# Side-chain chemistry of a minibinder against a SiaC family protein

A largely helical surface that mixes aliphatic side chains with hydroxyls, amides and charges poses a problem: a binder has to cover the nonpolar parts without stripping water from polar groups it cannot pair. Here that surface belonged to a SiaC family regulatory phosphoprotein domain-containing protein from Bacteroidota, and the binder was an 85-residue minibinder.

Target sequence: MENINRIEAADCPKINFDKKSKIFRITGNSYPENCETIYEPIKQFIENYNINENKMLNLEFQFNLINSTSIVYIAQIIMKIAELAQKGLQVSIKWIYDLNDEELLDLGKKLSSISNLPFEYVGIEEEK

Starting binder: SIIDEDGSKTGTEKLGDNNYRVAVEIKDGRIEIEVTPVSDPDLSIKLVMTKGGFDIERDGSSIDFKLSRELVMALLSALEALLNQ

Predicted starting complex, target first:
Amino acid sequence: MENINRIEAADCPKINFDKKSKIFRITGNSYPENCETIYEPIKQFIENYNINENKMLNLEFQFNLINSTSIVYIAQIIMKIAELAQKGLQVSIKWIYDLNDEELLDLGKKLSSISNLPFEYVGIEEEK
Amino acid sequence: SIIDEDGSKTGTEKLGDNNYRVAVEIKDGRIEIEVTPVSDPDLSIKLVMTKGGFDIERDGSSIDFKLSRELVMALLSALEALLNQ
């Protein structure tokens, strides 16, 4: 599968997939000028995920600032993951949010509800 | 924190008031939610949900359509409500 790893920038999240642990992490801010550049490779990664060779996928989402267009892509990605889960993939989703960020928590809950995938919510205390 | 497409944060939290027209269609295992700004009826966003996926379609080929955070959250809330009925 293609390497989707990406270093963090002010407006673009860090993206990492660890092939050994099967952990996908996306962390940071997401308000890029072109969301397609960031998220289409992730959509293709999920679409091409070989569930015959990999029985699990663990995802961790930790956004600080996320724009509306990025949310659309994240929703699409989560729905593709839900499709894989219905085919037998063991999926875990961790939604990490600042305890003071009720909007971000609400977003995670909406995404869990529309996908019918259980999320683990991890509230953290962010400094300044 | 959730911000608008252009990085700003706008303050409206209501949908279906005088600012937006909402149309819902459900048929053949497909849910379509179309939201149209009253101020610019040539611009619309349509959320399409099927068993196989989820898409958002923008209409407004000659105009740079900007997606607000409250519109996206409202679309997701509308979809959540429909799926839980």
């Amino acid at each position: 599968m293609e390497n989707i790893n990406r270093i963090e920038a002010a407006d673009c999240p860090k993206i990492n997939f660890d092939k050994k642990s099967k952990i996908f992490r996306i962390t940071g801010n997401s308000y890029p000028e072109n969301c397609e550049t960031i998220y289409e490779p992730i959509k293709q990664f999920i679409e091409n995920y070989n569930i015959n060779e990999n029985k699990m996928l663990n995802l961790e989402f930790q956004f600080n600032l996320i724009n509306s267009t990025s949310i659309v892509y994240i929703a699409q990605i989560i729905m593709k993951i839900a499709e894989l889960a219905q085919k037998g993939l063991q999926v875990s989703i961790k939604w990490i949010y600042d305890l003071n960020d009720e909007e971000l928590l609400d977003l995670g809950k909406k995404l869990s509800s529309i996908s019918n995938l259980p999320f683990e919510y991890v509230g953290i205390e962010e400094e300044k | 924190s959730i911000i608008d497409e252009d990085g700003s944060k706008t303050g409206t939290e209501k949908l279906g008031d005088n600012n937006y027209r909402v149309a819902v269609e459900i048929k053949d295992g497909r849910i379509e939610i179309e939201v149209t700004p009253v101020s610019d009826p040539d611009l619309s966003i349509k959320l399409v949900m099927t068993k196989g996926g989820f898409d958002i379609e923008r209409d407004g080929s000659s105009i740079d359509f900007k997606l607000s955070r409250e519109l996206v959250m409202a679309l997701l809330s509308a979809l959540e409500a429909l799926l839980n009925q």

All structures, and each mutation's effect on binding, were computed rather than measured. Every trial was built on and compared with the template, meaning the best design up to that point. Mutations and unlabelled residues belong to the binder, and target residues are marked as such.

## Helix 1 and the sheet face

Trial 1 made E80Q in helix 1, where the glutamate lay against target S113 and hydrogen-bonded to it. The mutation was predicted to be deleterious. The variant could not be placed reliably on the target. Since glutamine has similar size and can still hydrogen-bond, the lost charge was a plausible cause.

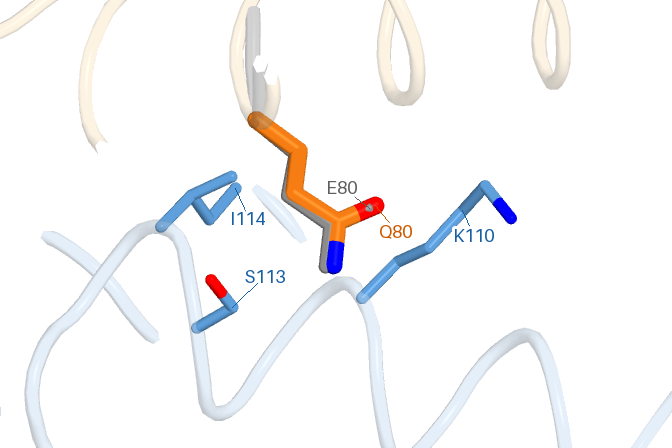
E80Q, with the old side chain in gray, the new one in orange, and target K110, S113 and I114 in blue. Only one of the repeated predictions is pictured each time, with dashes for its possible hydrogen bonds; the text follows the consensus of the predictions, so the two can differ.

Trial 2 combined S1L/M49L/F54Y/I56V. The backbone of S1 had hydrogen-bonded to target N64, I66 and D101. In the sheet, M49 had met target M79, F54 had covered target A75, Q76 and M79, and I56 had rested on target V72. This set was predicted to be deleterious. No dependable complex emerged to show why.

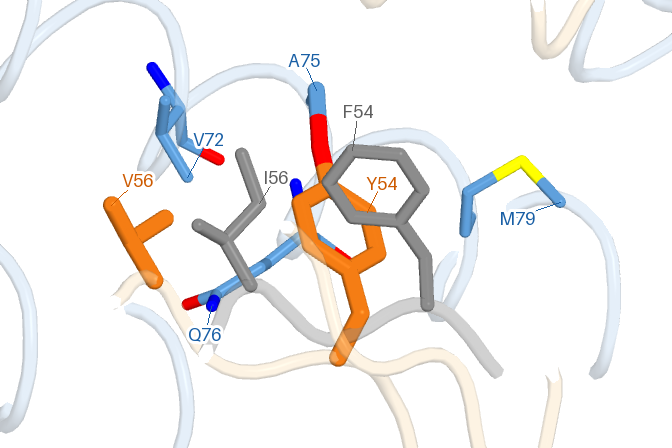
F54Y/I56V with target V72, A75, Q76 and M79.

## Along helix 1, from target N67 to I114

Trial 3 introduced F65E in helix 1, replacing a phenylalanine that had no consistent target contact. It was predicted to be strongly beneficial and became the template. E65 packed against target N67 and hydrogen-bonded to both the backbone and side chain of target S68. A carboxylate can accept bonds from an amide and a hydroxyl at once, which probably suited this spot where a target loop enters a helix. The binder also shifted: L67 left target S68, while R58 gained contacts with target S68 and T69, and R69 with target S68.

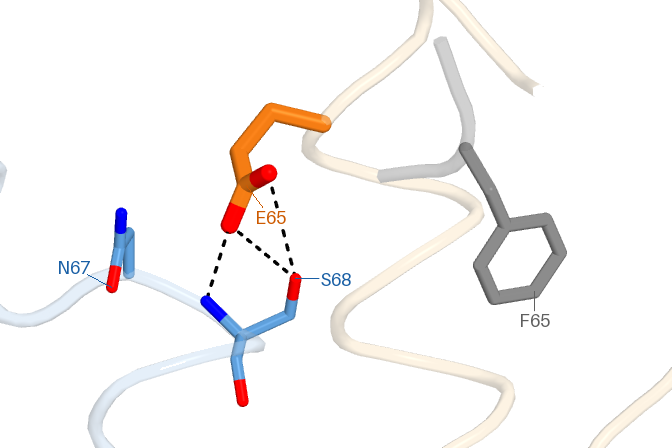
F65E beside target N67 and S68, with the old binder superimposed on the new pose.

Trial 4 tested M49L/G52N/V72Q/L79I. M49 and loop residue G52 had grazed target M79 and E83, respectively. In helix 1, V72 had sat against target I71 and V72, and L79 against target I114. The combination was predicted to be strongly deleterious, and its placement was uncertain. Putting a polar amide against aliphatic side chains at position 72 may have contributed.

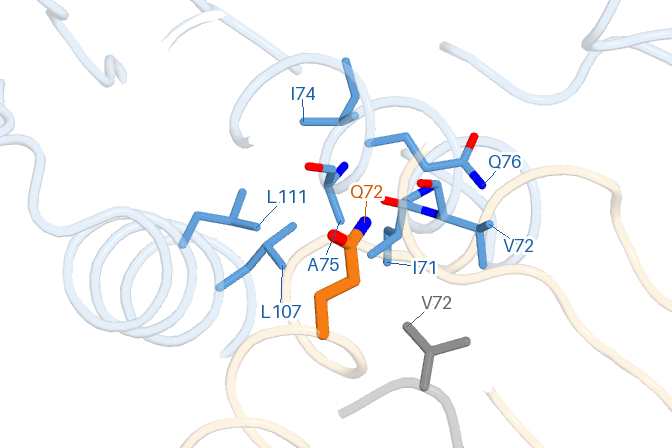
V72Q, overlaid on the template's pose, among target I71, V72, A75 and L107.

Trial 5 made R69K in helix 1. The arginine had hydrogen-bonded to the backbone of target I66, packed against target S68 and I71, and formed a salt bridge with target E103. The exchange was predicted to be neutral and was not adopted. Lysine kept everything except the salt bridge, suggesting that this ion pair added little.

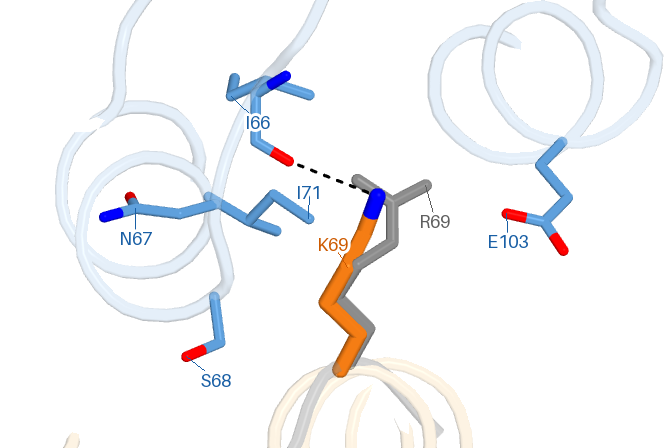
R69K with target I66, S68, I71 and E103.

In trial 6, L83M replaced a leucine near the end of helix 1 that leaned on target I114. The predicted effect was neutral, so the template stood. Methionine made the same contact, and either nonpolar side chain apparently sufficed.

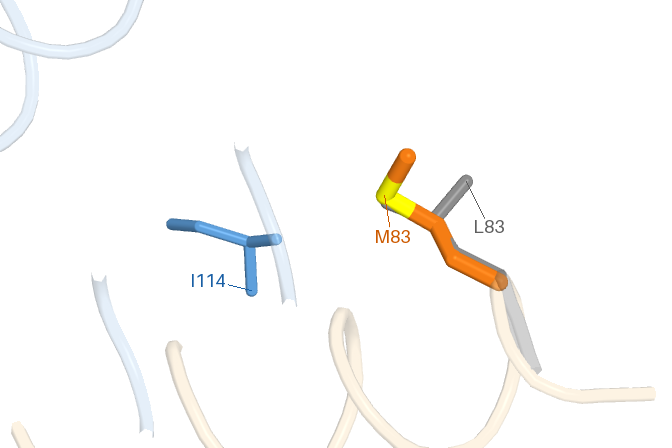
L83M next to target I114.

## The polar patch at target S68 and its flanks

Trial 7 brought together M49S/R58L/S68A/R69I. M49 had skimmed target M79, and binder S68 had skimmed target S68. R58, in strand 5, had hydrogen-bonded to target S68 and T69, while R69 had engaged target I66, S68, I71 and E103. Together they were predicted to be deleterious. I69 still packed, but the polar bonds from positions 58 and 69 disappeared, and F54 came away from target A75 and Q76. Any of these losses could have mattered.

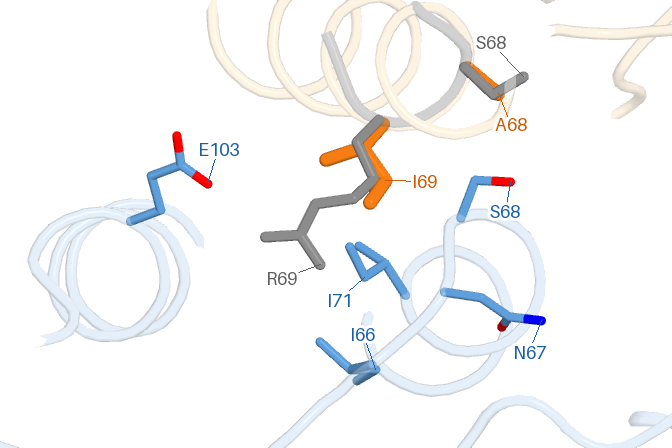
S68A/R69I with target I66, N67, S68, I71 and E103.

Trial 8 made M49I/S68H/S77E/L79S. M49 and S68 had only light contacts, with target M79 and S68, whereas S77 had hydrogen-bonded to target K110 and L79 had covered target I114. The result was predicted to be strongly deleterious. H68 gained a hydrogen bond to target S68, and E77 a salt bridge with target K110. However, S79 scarcely reached target I114 and R58 lost its bond to target S68, which may have outweighed those gains.

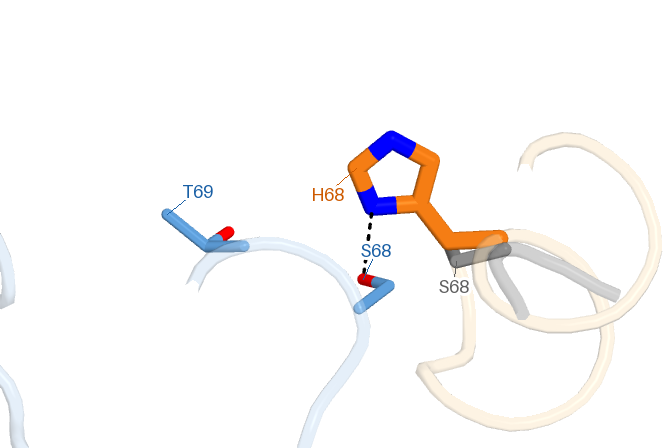
Binder S68H beside target S68 and T69.

Trial 9 altered helix 1 with E65F/S68R/L76P/E80M. E65 had engaged target N67 and S68, and binder S68 had brushed the latter. L76 had lain loosely among target I71, A75, L107, K110, L111 and I114. E80 had paired with target K110 and S113. The set was predicted to be strongly deleterious, with no trustworthy binding geometry. Removing two bonded carboxylates and placing proline within a helix were both likely liabilities.

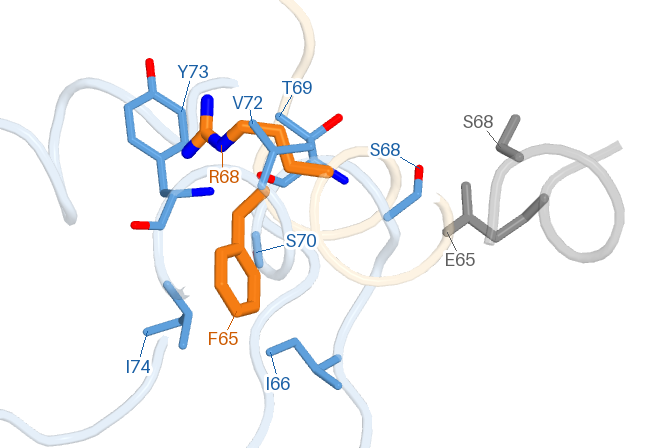
E65F/S68R, overlaid on the template's pose, near target I66, S68, T69 and V72.

## Strand 5 and the adjoining helix face

Trial 10 tested I3F/I56M/R58L/R69K. Loop residue I3 had no lasting contact in this template, and I56 had rested on target V72. R58 had bonded to target S68 and T69, and R69 to target I66 and E103. The combination was predicted to be beneficial, and all four mutations entered the template.

M56 stayed on target V72 and added a backbone hydrogen bond to target Q76, while L76 settled against target K110. K69 kept the bond to target I66, L58 made only glancing contacts, and F3 made no steady ones. Better packing may explain the gain, but no single mutation could be credited.

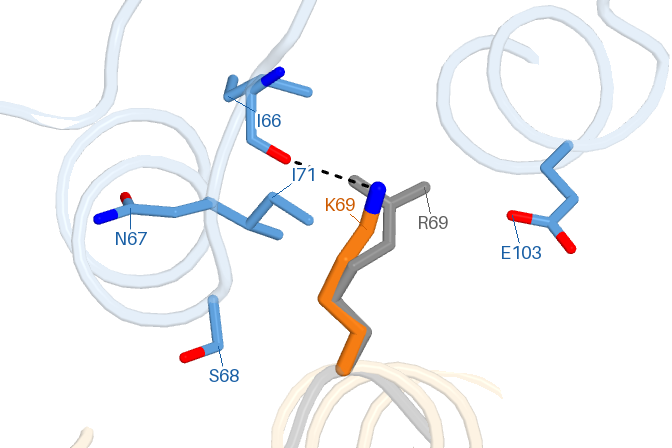
R69K with target I66, N67, S68, I71 and E103.

Trial 11 made I45L/F54M/L58Q/E80D. I45, in strand 4, and L58 had both grazed target V72. F54 had spanned target A75, Q76 and M79, and E80 had bonded to target K110 and S113. Their joint effect was predicted to be strongly deleterious. D80 retained both bonds, but M54 no longer packed against target A75, and E65 lost its hydrogen bonds to target S68. That indirect loss may have been especially costly.

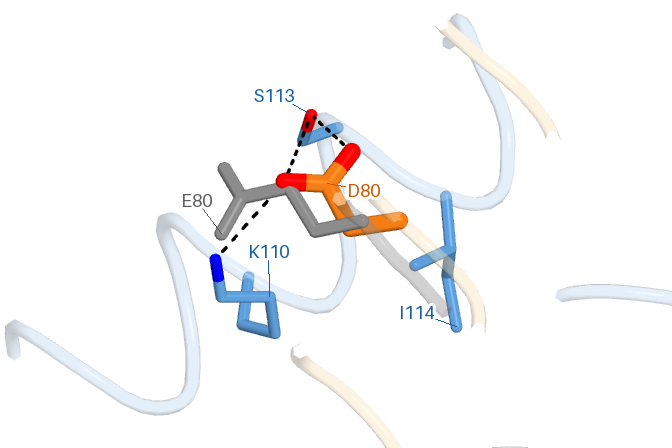
E80D with target K110, S113 and I114.

Trial 12 combined G52Y/F54M/L58Y/K69V. G52 had lightly touched target E83, and L58 target S68, T69 and V72. F54 had covered target A75, Q76 and M79, and K69 had reached target I66, S68 and I71. This variant was predicted to be deleterious. M54 kept the same partners and Y58 hydrogen-bonded to target S68, but V69 lost target I66 and I71. As with isoleucine earlier, a short side chain with no hydrogen-bond donor may have suited position 69 poorly.

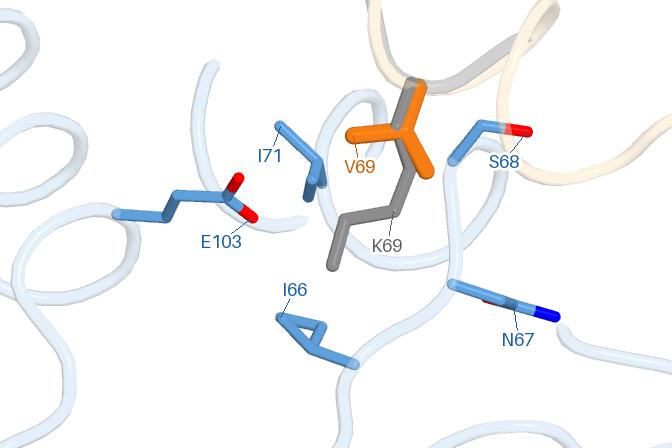
K69V with target I66, S68 and I71.

## The target helix from L107 to I114 and its surroundings

Trial 13 introduced I45V/G53S/S77T/L83V. I45 and G53 had marginal contacts with target V72 and E83, respectively. S77 had hydrogen-bonded to target K110, and L83 had met target I114. The changes were predicted to be neutral and were not carried forward. T77 preserved the hydroxyl's bond, while V83 loosened and M56 lost its bond to target Q76. Neither of those last two contacts therefore seemed essential.

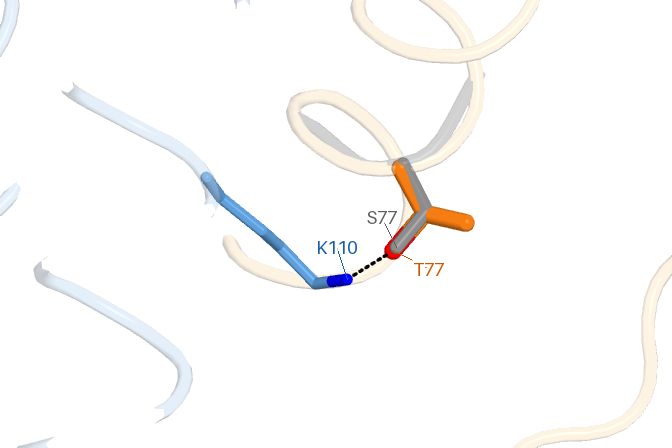
S77T beside target K110.

Trial 14 made F54L/L58E/M73L/L76F. F54 had lain across target A75, Q76 and M79, with L58 just reaching target S68, T69 and V72. M73 had packed against target D106, L107 and K110, and L76 against target K110. The predicted effect was strongly deleterious. F76 reached target I71, A75, L107, L111 and I114, but packing thinned at binder positions 54, 72 and 73. The bulky ring may have displaced its neighbours, although the other mutations could also have been responsible.

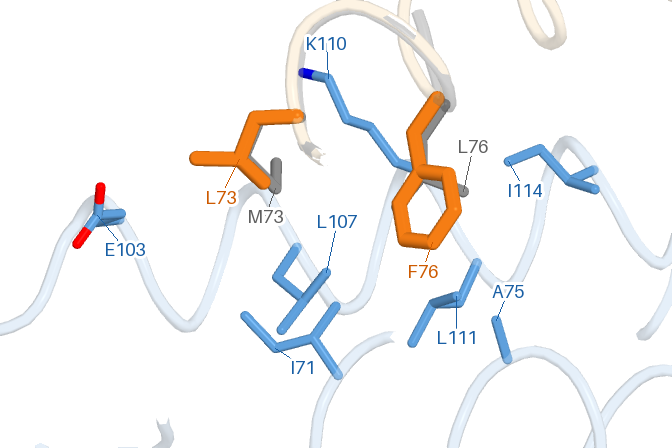
M73L/L76F among target I71, A75, L107, K110, L111 and I114.

Trial 15 tested M49R/L76F/L79E/N84I. M49 had brushed target M79, L76 and L79 had rested on target K110 and I114, respectively, and N84 had hydrogen-bonded to target S113. These mutations were predicted to be strongly deleterious. F76 again made broad contact while binder V72 and F54 lost packing, and I84 had no steady partner. E79 put a charge against nonpolar target I114, probably at a desolvation cost.

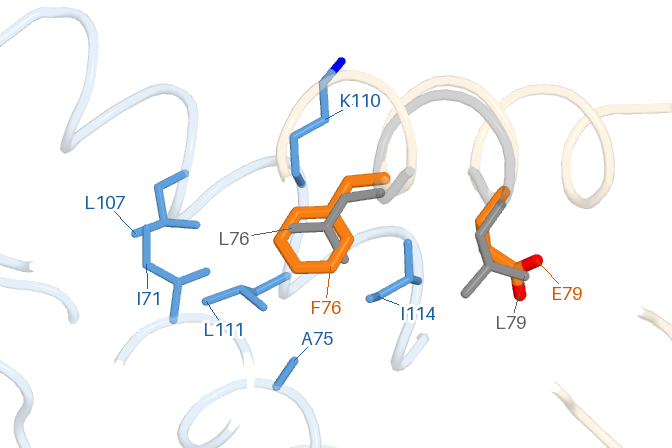
L76F/L79E with target I71, A75, L107, K110, L111 and I114.

Trial 16 combined M56W/K69R/E80S/L83I. M56 had contacted target V72 and Q76, and K69 had bonded to target I66. E80 had paired with target K110 and S113, and L83 had touched target I114. The set was predicted to be deleterious. W56 packed against target T69 and V72, and I83 remained on target I114, but R69 lacked the backbone bond. S80 kept target S113 and lost the salt bridge, consistent with a need for charge there.

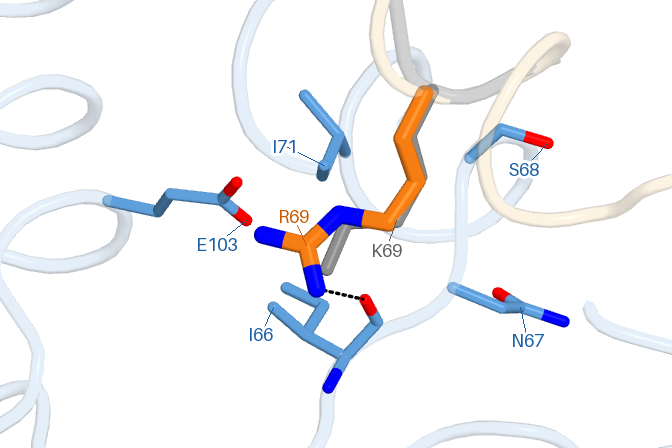
K69R with target I66, S68, I71 and E103.

Trial 17 made L79Q alone, changing a leucine that packed against target I114. It was predicted to be strongly deleterious. Glutamine still reached target I114, and E65 lost its packing against target S68, modest changes for so large an effect. The likelier reason was chemical: a polar amide is a poor partner for isoleucine.

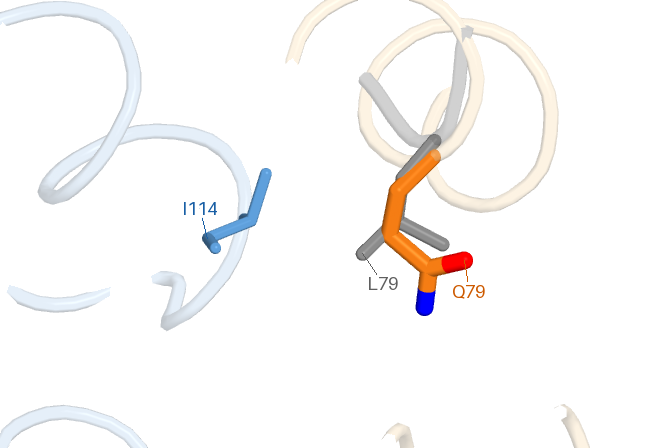
L79Q beside target I114.

## The interface as a whole

The best design came from trial 10 and carried I3F/I56M/R58L/F65E/R69K. Relative to the start, these mutations were predicted to be strongly beneficial, and the interface was modelled with confidence.

Final binder: SIFDEDGSKTGTEKLGDNNYRVAVEIKDGRIEIEVTPVSDPDLSIKLVMTKGGFDMELDGSSIDEKLSKELVMALLSALEALLNQ

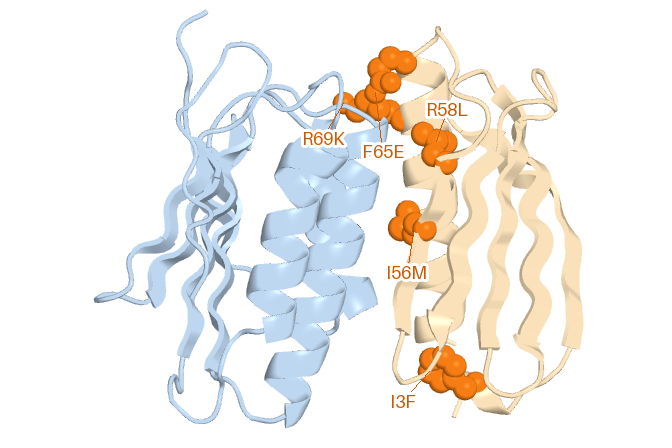
The final complex, with the target in pale blue, the binder in pale orange, and side chains that differ from the start as orange spheres.

The predictions favored nonpolar packing between two polar anchors. One anchor was glutamate at 65, bonded to target S68 and supported by lysine or arginine at 69 reaching the backbone of target I66. The other was glutamate at 80, paired with target K110 and S113.

For packing, the clearest preference was leucine at 79 against target I114. F54 over target A75, Q76 and M79, together with V72, M73 and L76 along the helix, also appeared worth keeping, although these were changed only in combinations. Position 56 carried methionine against target V72, position 77 accepted serine or threonine, and position 83 tolerated methionine or valine.

The predictions argued against a polar residue at 79 and against losing either anchoring carboxylate. More tentatively, they disfavored short nonpolar residues at 69, glutamine at 72, and proline or phenylalanine at 76. Extra contacts at one position were no assurance of better predicted binding when others loosened.